Side-chain swaps in a minibinder against an Entamoeba peptidylprolyl isomerase

The surface that the binder covered on this Entamoeba peptidylprolyl isomerase consisted mainly of two loops, in which hydrophobic side chains lay among glycines and glutamates, together with a nearby strand and a group of helices. All structures and outcomes here were computed rather than measured, with each effect resting on how a predicted interface was rated.

Target sequence: MMEIQCIEESKGQIISEGMEIKIHYSIQSSLTKEENEVQFVIGEGSILPFIEKFVINKRIGEKYQIITKGKEIFGEEGFGERIKSEEEVKVIIKILEGKEIKKPKEFEESIKEIIKTKEKGKEKINKKEYKEAIELYQECAAELHNLIDNINYQKYNEEIKKQLSLIHSNMALCWLKLENWNETKQQSEEVLKFDPTNVKALYRIGVVLNKKEQYSLALNYLKKAMTLAEQDGLIRKEYNFAANNINKTTKK

Starting binder, 68 residues: MRQLERILAKLNEALGEGEEAALRMYVEILKEYPYLSERKKRLLIQLIMMYFGINEEEFERKVEEVKQ

A model of the two together, with the target as the first chain:
């Protein structure tokens, strides 16, 4: 059973989802003690779920003592071997500050800024400034990954996935131009996580595998790309290259 | 299940296997989630430091050791 005691009262604003708040907390068990000060937006999924859920409907300025079991804070397995699931844990939470995000940033505002940065990346590609383009696309990717995990934007997940596919595809192109094969393959694989039949990603993985002389694997990806884009001569040339060279590796 | 919950479950399993396992899992998480937010990275670091009783300098050194 969880014991909750408000040990400092306040008439401050009630905390709700979407607010940005700052807290100080401590977690103490028989073997461990941690104190931390953190600022976060409720709903981001960037703090222990127990704390994120607890502070909803509390007031700015309040301080709470919570006596509960390790499993309530860390999940059914507790926290490694140091905090058992049934072990008593004392949590102190002081809610220091909070504000409503003046107007929750609408998805359209967020995506508009991302698209603006993406277009700057395309300008860098046109000037063959591939490293600079990658930096801009990495900013876009980081923001999009934050949006897809943020419950406040969950209804936009399909559009976010589409943008992630485009951003990772552009990064794969930049890395390909820089002849960084490992990064090209890694970014192309990210594209496939969001768009499993993306022809460019399949083709680029095939190109990388050919560069690494992994011809049998390259044929698998290039065959799938050819099936999806039957008349693409570049894909066919790359497929034929792998097919012609596979006999060289098997004659050893 | 949300990203952080999945990550915390992986970390928690490794914590039970010891310090080296937890540090290796931290490195693997960063590879699997290359766009993990700085706030989420900070949380993972704080949990590992708390669990093993090490400071940030020790954490950074030991992470470099397991990468080799």
């Amino acid at each position: 059973m969880m014991e909750i005691q408000c040990i400092e009262e306040s008439k401050g604003q009630i905390i709700s989802e979407g607010m940005e708040i700052k807290i100080h907390y401590s977690i103490q068990s028989s073997l461990t003690k941690e104190e931390n000060e953190v600022q976060f937006v409720i709903g981001e999924g960037s703090i222990l779920p127990f704390i994120e859920k607890f502070v909803i409907n509390k007031r700015i300025g309040e301080k709470y003592q919570i006596i509960t079991k390790g499993k309530e804070i860390f999940g059914e397995e507790g926290f490694g071997e140091r905090i058992k699931s049934e072990e008593e844990v004392k949590v102190i939470i002081k809610i220091l500050e909070g504000k409503e995000i003046k107007k929750p940033k609408e998805f359209e505002e967020s995506i508009k800024e991302i698209i603006k940065t993406k277009e700057k990346g395309k300008e860098k590609i046109n000037k063959k400034e591939y490293k600079e383009a990658i930096e801009l696309y990495q900013e876009c990717a980081a923001e999009l990954h934050n949006l897809i995990d943020n419950i406040n934007y969950q209804k936009y997940n399909e559009e976010i996935k589409k943008q992630l596919s485009l951003i990772h595809s552009n990064m794969a192109l930049c890395w390909l131009k820089l002849e960084n094969w490992n990064e090209t393959k890694q970014q192309s694989e990210e594209v496939l996580k969001f768009d499993p039949t993306n022809v460019k990603a399949l083709y680029r993985i095939g190109v990388v595998l050919n560069k690494k002389e992994q011809y049998s694997l390259a044929l698998n990806y290039l065959k799938k790309a050819m099936t999806l884009a039957e008349q693409d001569g570049l894909i066919r040339k790359e497929y034929n290259f792998a097919a012609n060279n596979i006999n060289k590796t098997t004659k050893k | 299940m949300r990203q952080l919950e999945r990550i915390l479950a992986k970390l928690n399993e490794a914590l039970g296997e010891g310090e080296e396992a937890a540090l290796r899992m931290y490195v693997e998480i960063l590879k699997e989630y290359p766009y993990l937010s700085e706030r989420k990275k900070r949380l993972l670091i704080q949990l590992i430091m708390m669990y093993f009783g090490i400071n940030e300098e020790e954490f950074e050194r030991k992470v470099e050791e397991v990468k080799q």

The starting binder was the first reference. Each variant was made from the current reference and replaced it only if it ranked higher. Swapped residues always belonged to the binder, and the partners they touched to the target.

The first variant changed Leu15 to Tyr in helix 1 and Leu47 to Ile in helix 3. Both leucines had rested against the target's Phe79. The pair was expected to reduce affinity. No reliable pose emerged, so the new contacts were unknown, though a larger ring and a beta-branched side chain may have fitted poorly around Phe79.

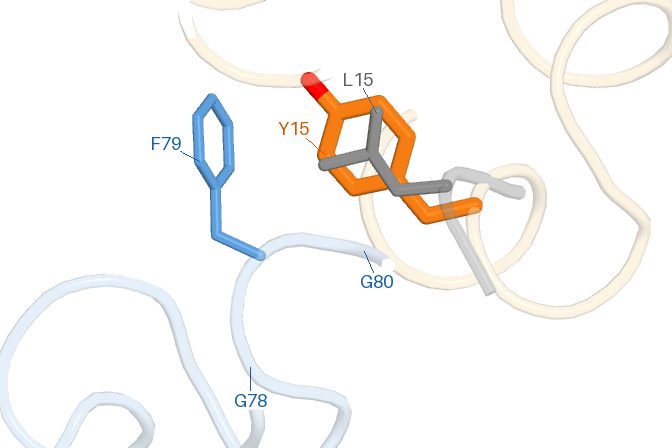
Leu15 to Tyr, with the old side chain in gray, the new one in orange and the target's Gly78, Phe79 and Gly80 in blue. Only one of the repeated predictions is pictured each time, with dashes for its possible hydrogen bonds; a bond that most other predictions lack is treated as absent in the text.

Two loop swaps came next, Arg2 to Thr and Gly53 to Arg. Arg2 had formed a salt bridge with the target's Glu52 and a hydrogen bond to the Gly43 backbone, while Gly53 had no stable partner. This variant was expected to enhance affinity greatly and became the reference. In a shifted pose, Thr2 made no lasting contact, and Arg53 paired with the target's Glu34 despite lying near the positive Arg82. The new salt bridge plausibly helped, but neither swap was tested alone.

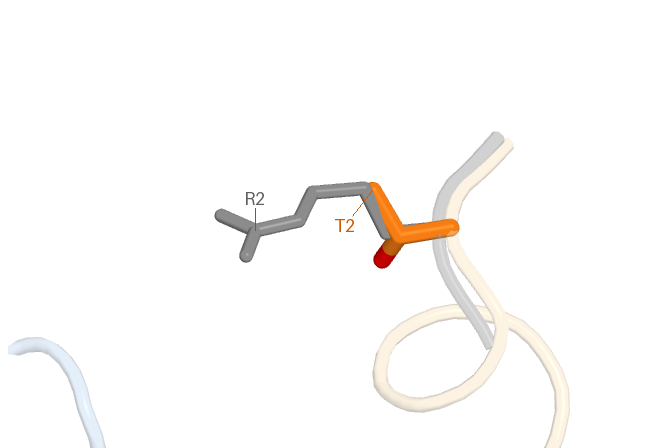
Arg2 to Thr, with the old binder laid onto the new pose and no target residue near enough to draw.

In helix 3, Leu43 to Phe was combined with Met50 to Gln. Leu43 had touched the target's Ile47 and Leu48, and Met50 its Glu34, Phe74 and Phe79. Affinity was expected to fall. The binder moved, with Phe43 keeping the old partners and adding Ser46, while Gln50 hydrogen-bonded to Asn36. Taking methionine away from two aromatic rings may have cost more than the polar bond returned.

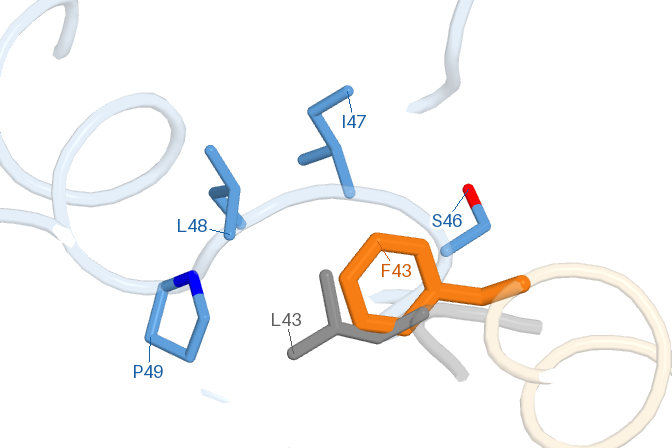
Leu43 to Phe beside the target's Ser46, Ile47, Leu48 and Pro49.

Ser37 to Asp and Arg53 to Asn altered two loop residues, one hydrogen-bonded to the target's Asp149 and the other paired with Glu34. A large reduction in affinity was expected. The pose changed, Asp37 only grazed Asn146, and Asn53 had no steady partner. Both old side chains had suited acidic neighbors, and losing those pairings was the likely cost.

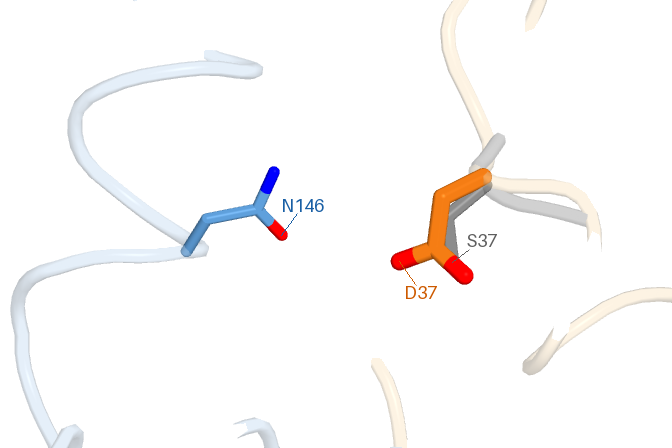
Ser37 to Asp near the target's Asn146, with the old binder laid onto the new pose.

Another variant carried Leu8 to Ala and Leu15 to Met in helix 1, plus Arg42 to Tyr in helix 3. Leu8 had brushed the target's Phe74, Leu15 had met Phe79, and Arg42 had lain against Ser46. Together the swaps were expected to reduce affinity sharply. Met15 and Tyr42 kept those partners, but Ala8 had none, and the binder's Asn12 traded bonds to the Phe74 and Gly78 backbones for one to Glu77. Helix 1 may have sat less well on this loop.

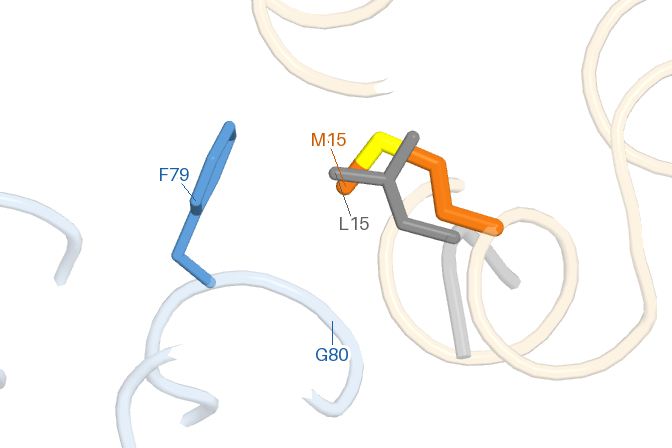
Leu15 to Met beside the target's Phe79 and Gly80.

Ala9 to Asn and Asn12 to His, in helix 1, accompanied Leu43 to Thr. Ala9 had skimmed the target's Glu77, Asn12 had bonded to the backbones of Phe74, Gly78 and Gly80, and Leu43 had covered Ile47 and Leu48. Expected affinity dropped steeply. Asn9 touched Glu77 and His12 bonded to the Glu77 and Gly80 backbones, but Thr43 hardly reached Ile47. Lost hydrophobic packing was one plausible cause.

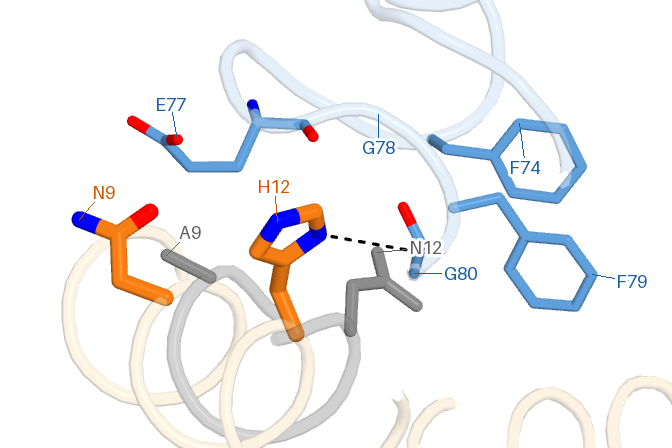
Asn12 to His and Ala9 to Asn beside the target's Phe74 and Glu77 through Gly80.

The next swaps were Leu4 to Phe in helix 1, and Glu38 to Gly and Arg42 to Lys in helix 3. The old residues had contacted the target's Pro49, Asn146 and Ser46, respectively. The combination was expected to reduce affinity. Phe4 lost Pro49, Gly38 kept only a backbone bond to Asn146, and Lys42 stayed on Ser46. Thinner packing, or glycine loosening the helix, could have been responsible.

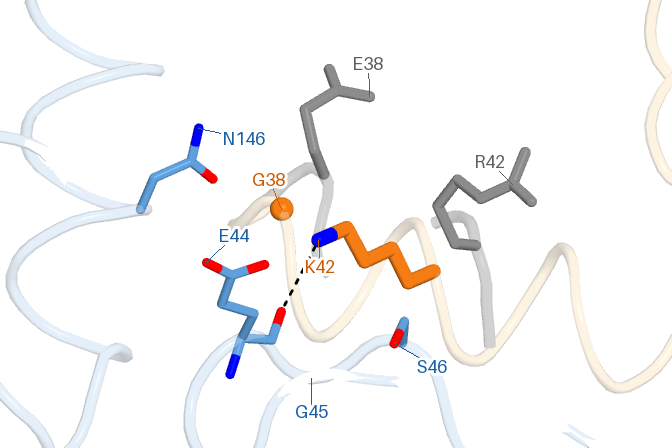
Arg42 to Lys and Glu38 to Gly with the target's Glu44, Gly45, Ser46 and Asn146.

Gly16 to Ala was paired with Glu38 to Ile. Gly16, in helix 1, had lightly touched the target's Gly80 and Glu81, and Glu38 had met Asn146. Here the expectation was reduced affinity. Ala16 leaned on Glu81 and Ile38 preserved the Asn146 contacts, so the local picture offered no explanation, although some packing was lost elsewhere.

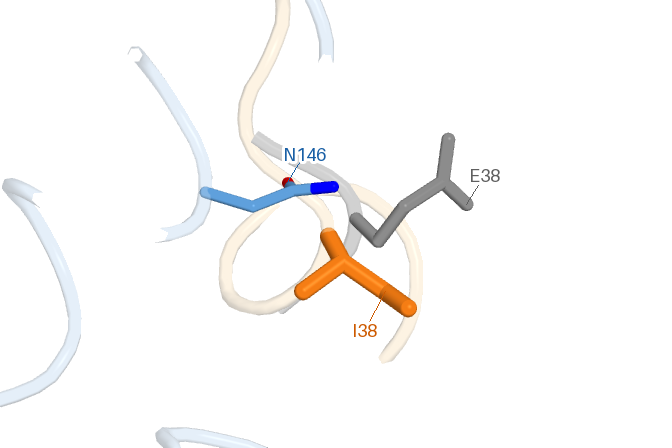
Glu38 to Ile beside the target's Asn146.

Ala9 to Met came with Tyr51 to Phe. Ala9 had scarcely reached the target's Glu77, whereas Tyr51, in helix 3, had lain across Phe79, Gly80 and Arg82 and hydrogen-bonded to the Glu81 backbone. These swaps were expected to reduce affinity greatly. Met9 settled against Glu77, and Phe51 kept the ring contacts but lost the bond to Glu81. This suggested a role for the tyrosine hydroxyl, without excluding a cost from Met9.

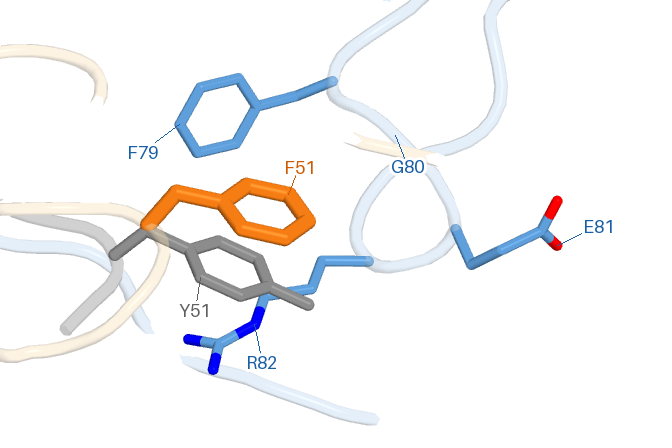
Tyr51 to Phe against the target's Phe79, Gly80, Glu81 and Arg82.

One variant combined Tyr35 to Ala, Ser37 to Ala and Leu43 to Asn. From its loop, Tyr35 had touched the target's Ala141, His145, His168 and Glu190 and bonded to Gln187. Ser37 had held Asp149, and Leu43 had covered Ile47 and Leu48. Much lower affinity was expected. In the altered pose neither alanine had a steady partner, and Asn43 retained only Ile47. Weakening two patches at once probably accounted for the drop.

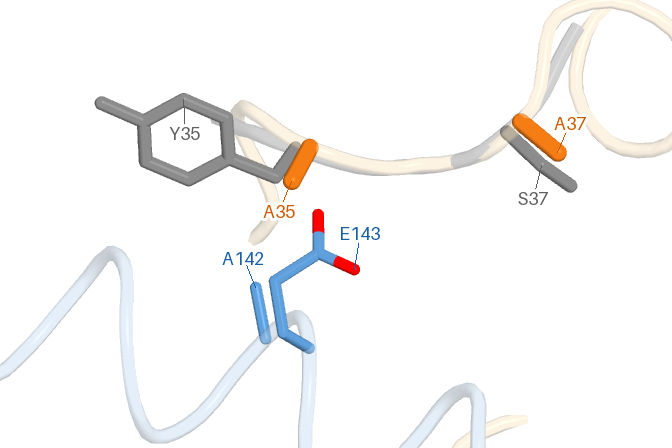
Tyr35 to Ala and Ser37 to Ala near the target's Ala142 and Glu143, with the old binder laid onto the new pose.

Lys40 to Ile and Leu47 to Gln both lay in helix 3, where Lys40 had formed a salt bridge with the target's Asp149 and Leu47 had contacted Phe74 and Phe79. They were expected to reduce affinity by a wide margin. Ile40 still touched Asp149 but could not pair with its charge, and Gln47 left both rings for Leu48. Either loss could have mattered.

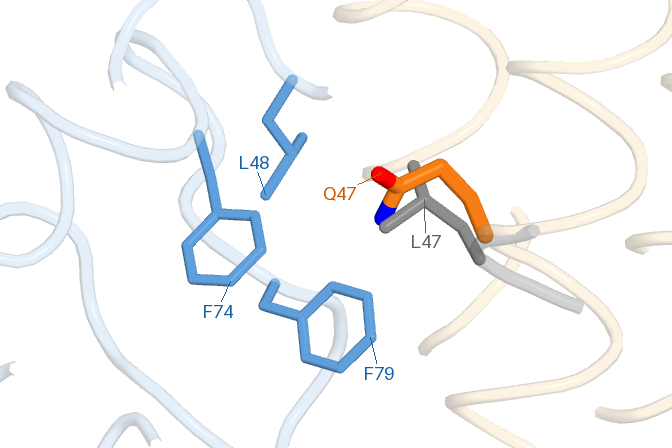
Leu47 to Gln among the target's Leu48, Phe74 and Phe79.

Tyr35 to His was tried with Arg39 to Asp. Tyr35 had sat against the target's helices, while Arg39, in helix 3, had paired with Glu52 and bonded to the Gly43 and Gly45 backbones. Affinity was expected to stay about the same, and the reference was kept. His35 moved to Glu139 and Ala142, and Asp39 touched Ser46 and the like-charged Glu44. New contacts, including a bond from the binder's Thr2 to the target's Asp149, may have offset the losses.

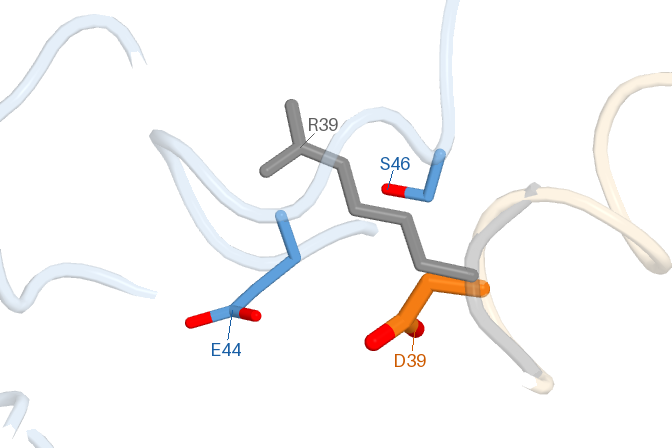
Arg39 to Asp beside the target's Glu44 and Ser46, with the old binder laid onto the new pose.

Leu15 to Asn and Gly16 to Arg changed neighbors in helix 1, the first resting on the target's Phe79 and the second just reaching Gly80 and Glu81. The variant was expected to reduce affinity markedly. Arg16 lay against Gly80 and Glu81, but Asn15 lost Phe79. A short polar amide was probably a poor substitute for leucine beside that ring, though arginine may also have disturbed the fit.

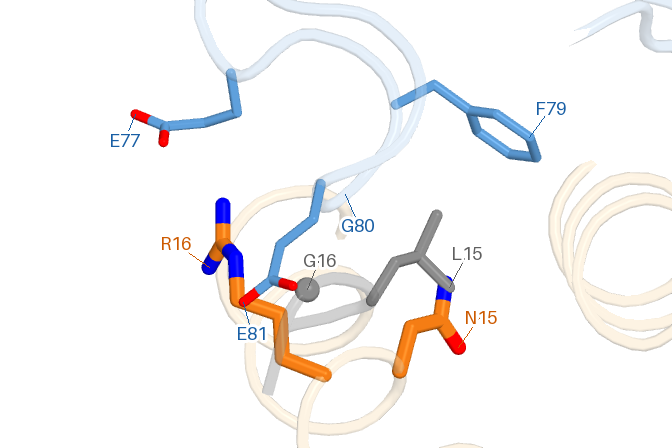
Gly16 to Arg and Leu15 to Asn near the target's Glu77, Phe79, Gly80 and Glu81.

Asn12 to Gly, Arg39 to Pro and Gln46 to Tyr replaced three hydrogen-bonding side chains. Asn12 had engaged the target's Phe74, Gly78 and Gly80, Arg39 its Gly43 through Gly45 and Glu52, and Gln46, in helix 3, its Ser46. The trio was expected to enhance affinity and became the reference. Gly12 kept the backbone bond to Gly80, Pro39 rested on Glu44 and Ser46, and Tyr46 bonded to Asn36. The pose also shifted, bringing the binder's Leu8 onto Pro49 and its Thr2 and Gln3 onto Asp149. The gain may have come from this reseating, with no single swap isolated.

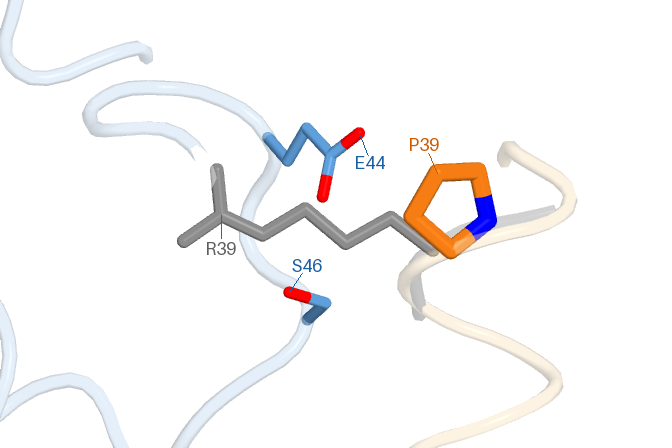
Arg39 to Pro beside the target's Glu44 and Ser46, with the old binder laid onto the new pose.

Glu13 to Lys, in helix 1, was then joined by Tyr46 to Gln. Glu13 had pressed against the target's similarly negative Glu77, and Tyr46 had bonded to Asn36. Enhanced affinity was expected, and both swaps were carried forward. Lys13 touched Glu77 without a salt bridge, Gln46 made only glancing contacts, and the binder's Arg42 gained a salt bridge to Glu44. Relief of charge repulsion was a likely contributor, although the return to glutamine could also have helped.

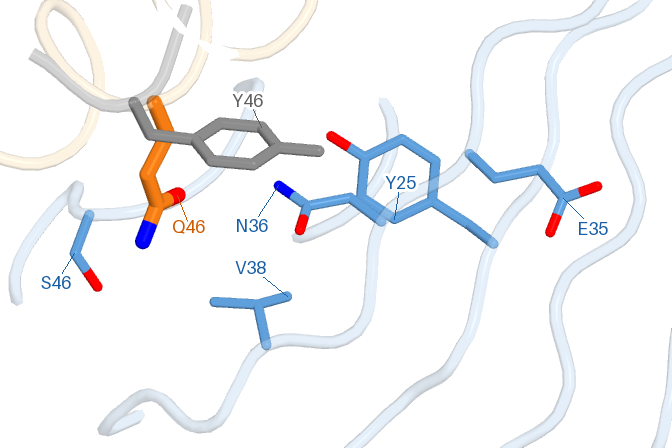
Tyr46 to Gln near the target's Tyr25, Glu35, Asn36, Val38 and Ser46.

Ala9 to Asn was combined with Lys40 to Glu. In this reference, Ala9 had grazed the target's Glu77 and Lys40 had touched Gly45. The swaps were expected to reduce affinity. Asn9 met Glu77 and bonded to the Glu76 backbone, Glu40 stayed on Gly45, and binder contacts with Lys193 and Gln187 were lost. A negative charge near the target's Glu44 and Asp149 may have been unfavorable.

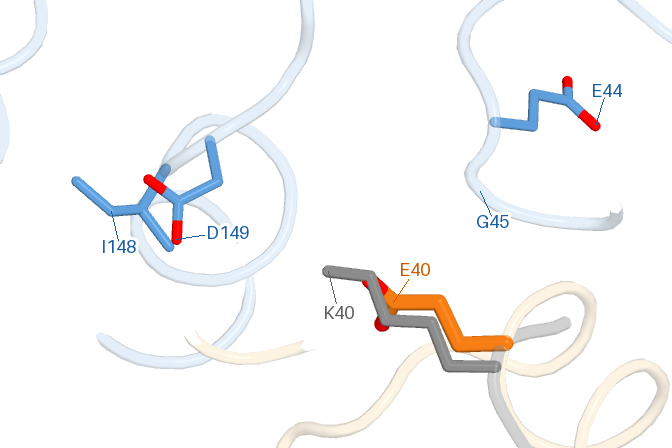
Lys40 to Glu with the target's Glu44, Gly45, Ile148 and Asp149.

Ala9 to Asn was also paired with Pro39 to Ile. Ala9 had been at the edge of the target's Glu77, and Pro39 against Glu44 and Ser46. Expected affinity declined. Asn9 again engaged Glu76 and Glu77, and Ile39 kept proline's partners, but the binder's Arg42 lost its bridge to Glu44. That loss may have mattered, as may Asn9, which appeared only in variants that ranked lower.

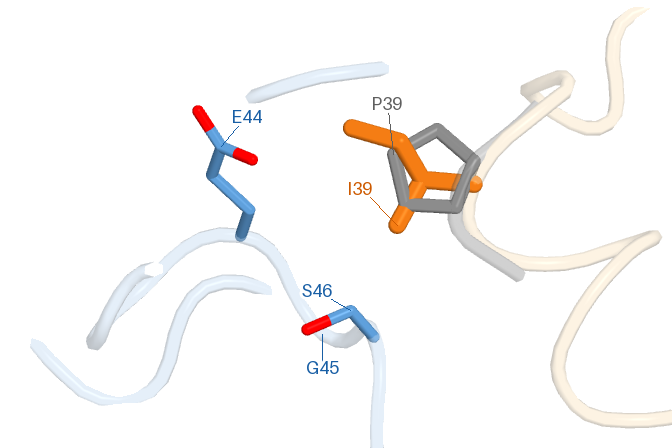
Pro39 to Ile beside the target's Glu44, Gly45 and Ser46.

The best design overall carried Arg2 to Thr, Asn12 to Gly, Glu13 to Lys, Arg39 to Pro and Gly53 to Arg, with Gln46 restored. Together these swaps were expected to enhance affinity greatly over the start, and the interface was predicted with confidence.

Its sequence: MTQLERILAKLGKALGEGEEAALRMYVEILKEYPYLSEPKKRLLIQLIMMYFRINEEEFERKVEEVKQ

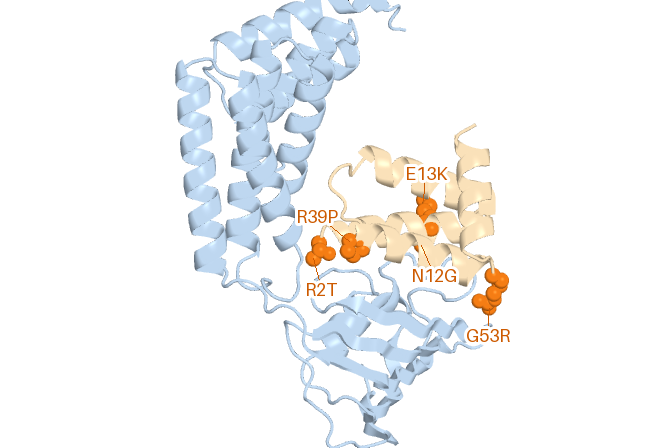
The whole final complex, with the target in pale blue, the binder in pale orange and side chains that differ from the start as orange spheres.

Because swaps always came in groups, the preferences at single positions remained inferences. The predictions favored a hydrophobic center on the binder, with Leu15, Leu47 and Met50 around the target's Phe79, Leu43 on Ile47 and Leu48, and Leu4 and Leu8 on Pro49. They favored tyrosine at binder position 51, offering both a ring and a hydroxyl to the Phe79 loop. The binder's Tyr35 covered the target's helices, although histidine was tolerated there in one combination.

Around this center, the predictions favored positive binder residues facing the target's glutamates, with Arg53 at Glu34, Arg42 at Glu44 and Lys13 at Glu77, along with compact residues at binder positions 9, 12, 16 and 39. They disfavored variants that made the central hydrophobic residues polar, replaced interface leucines with aromatic rings, or placed acids at binder positions 37 and 40, close to an already acidic surface.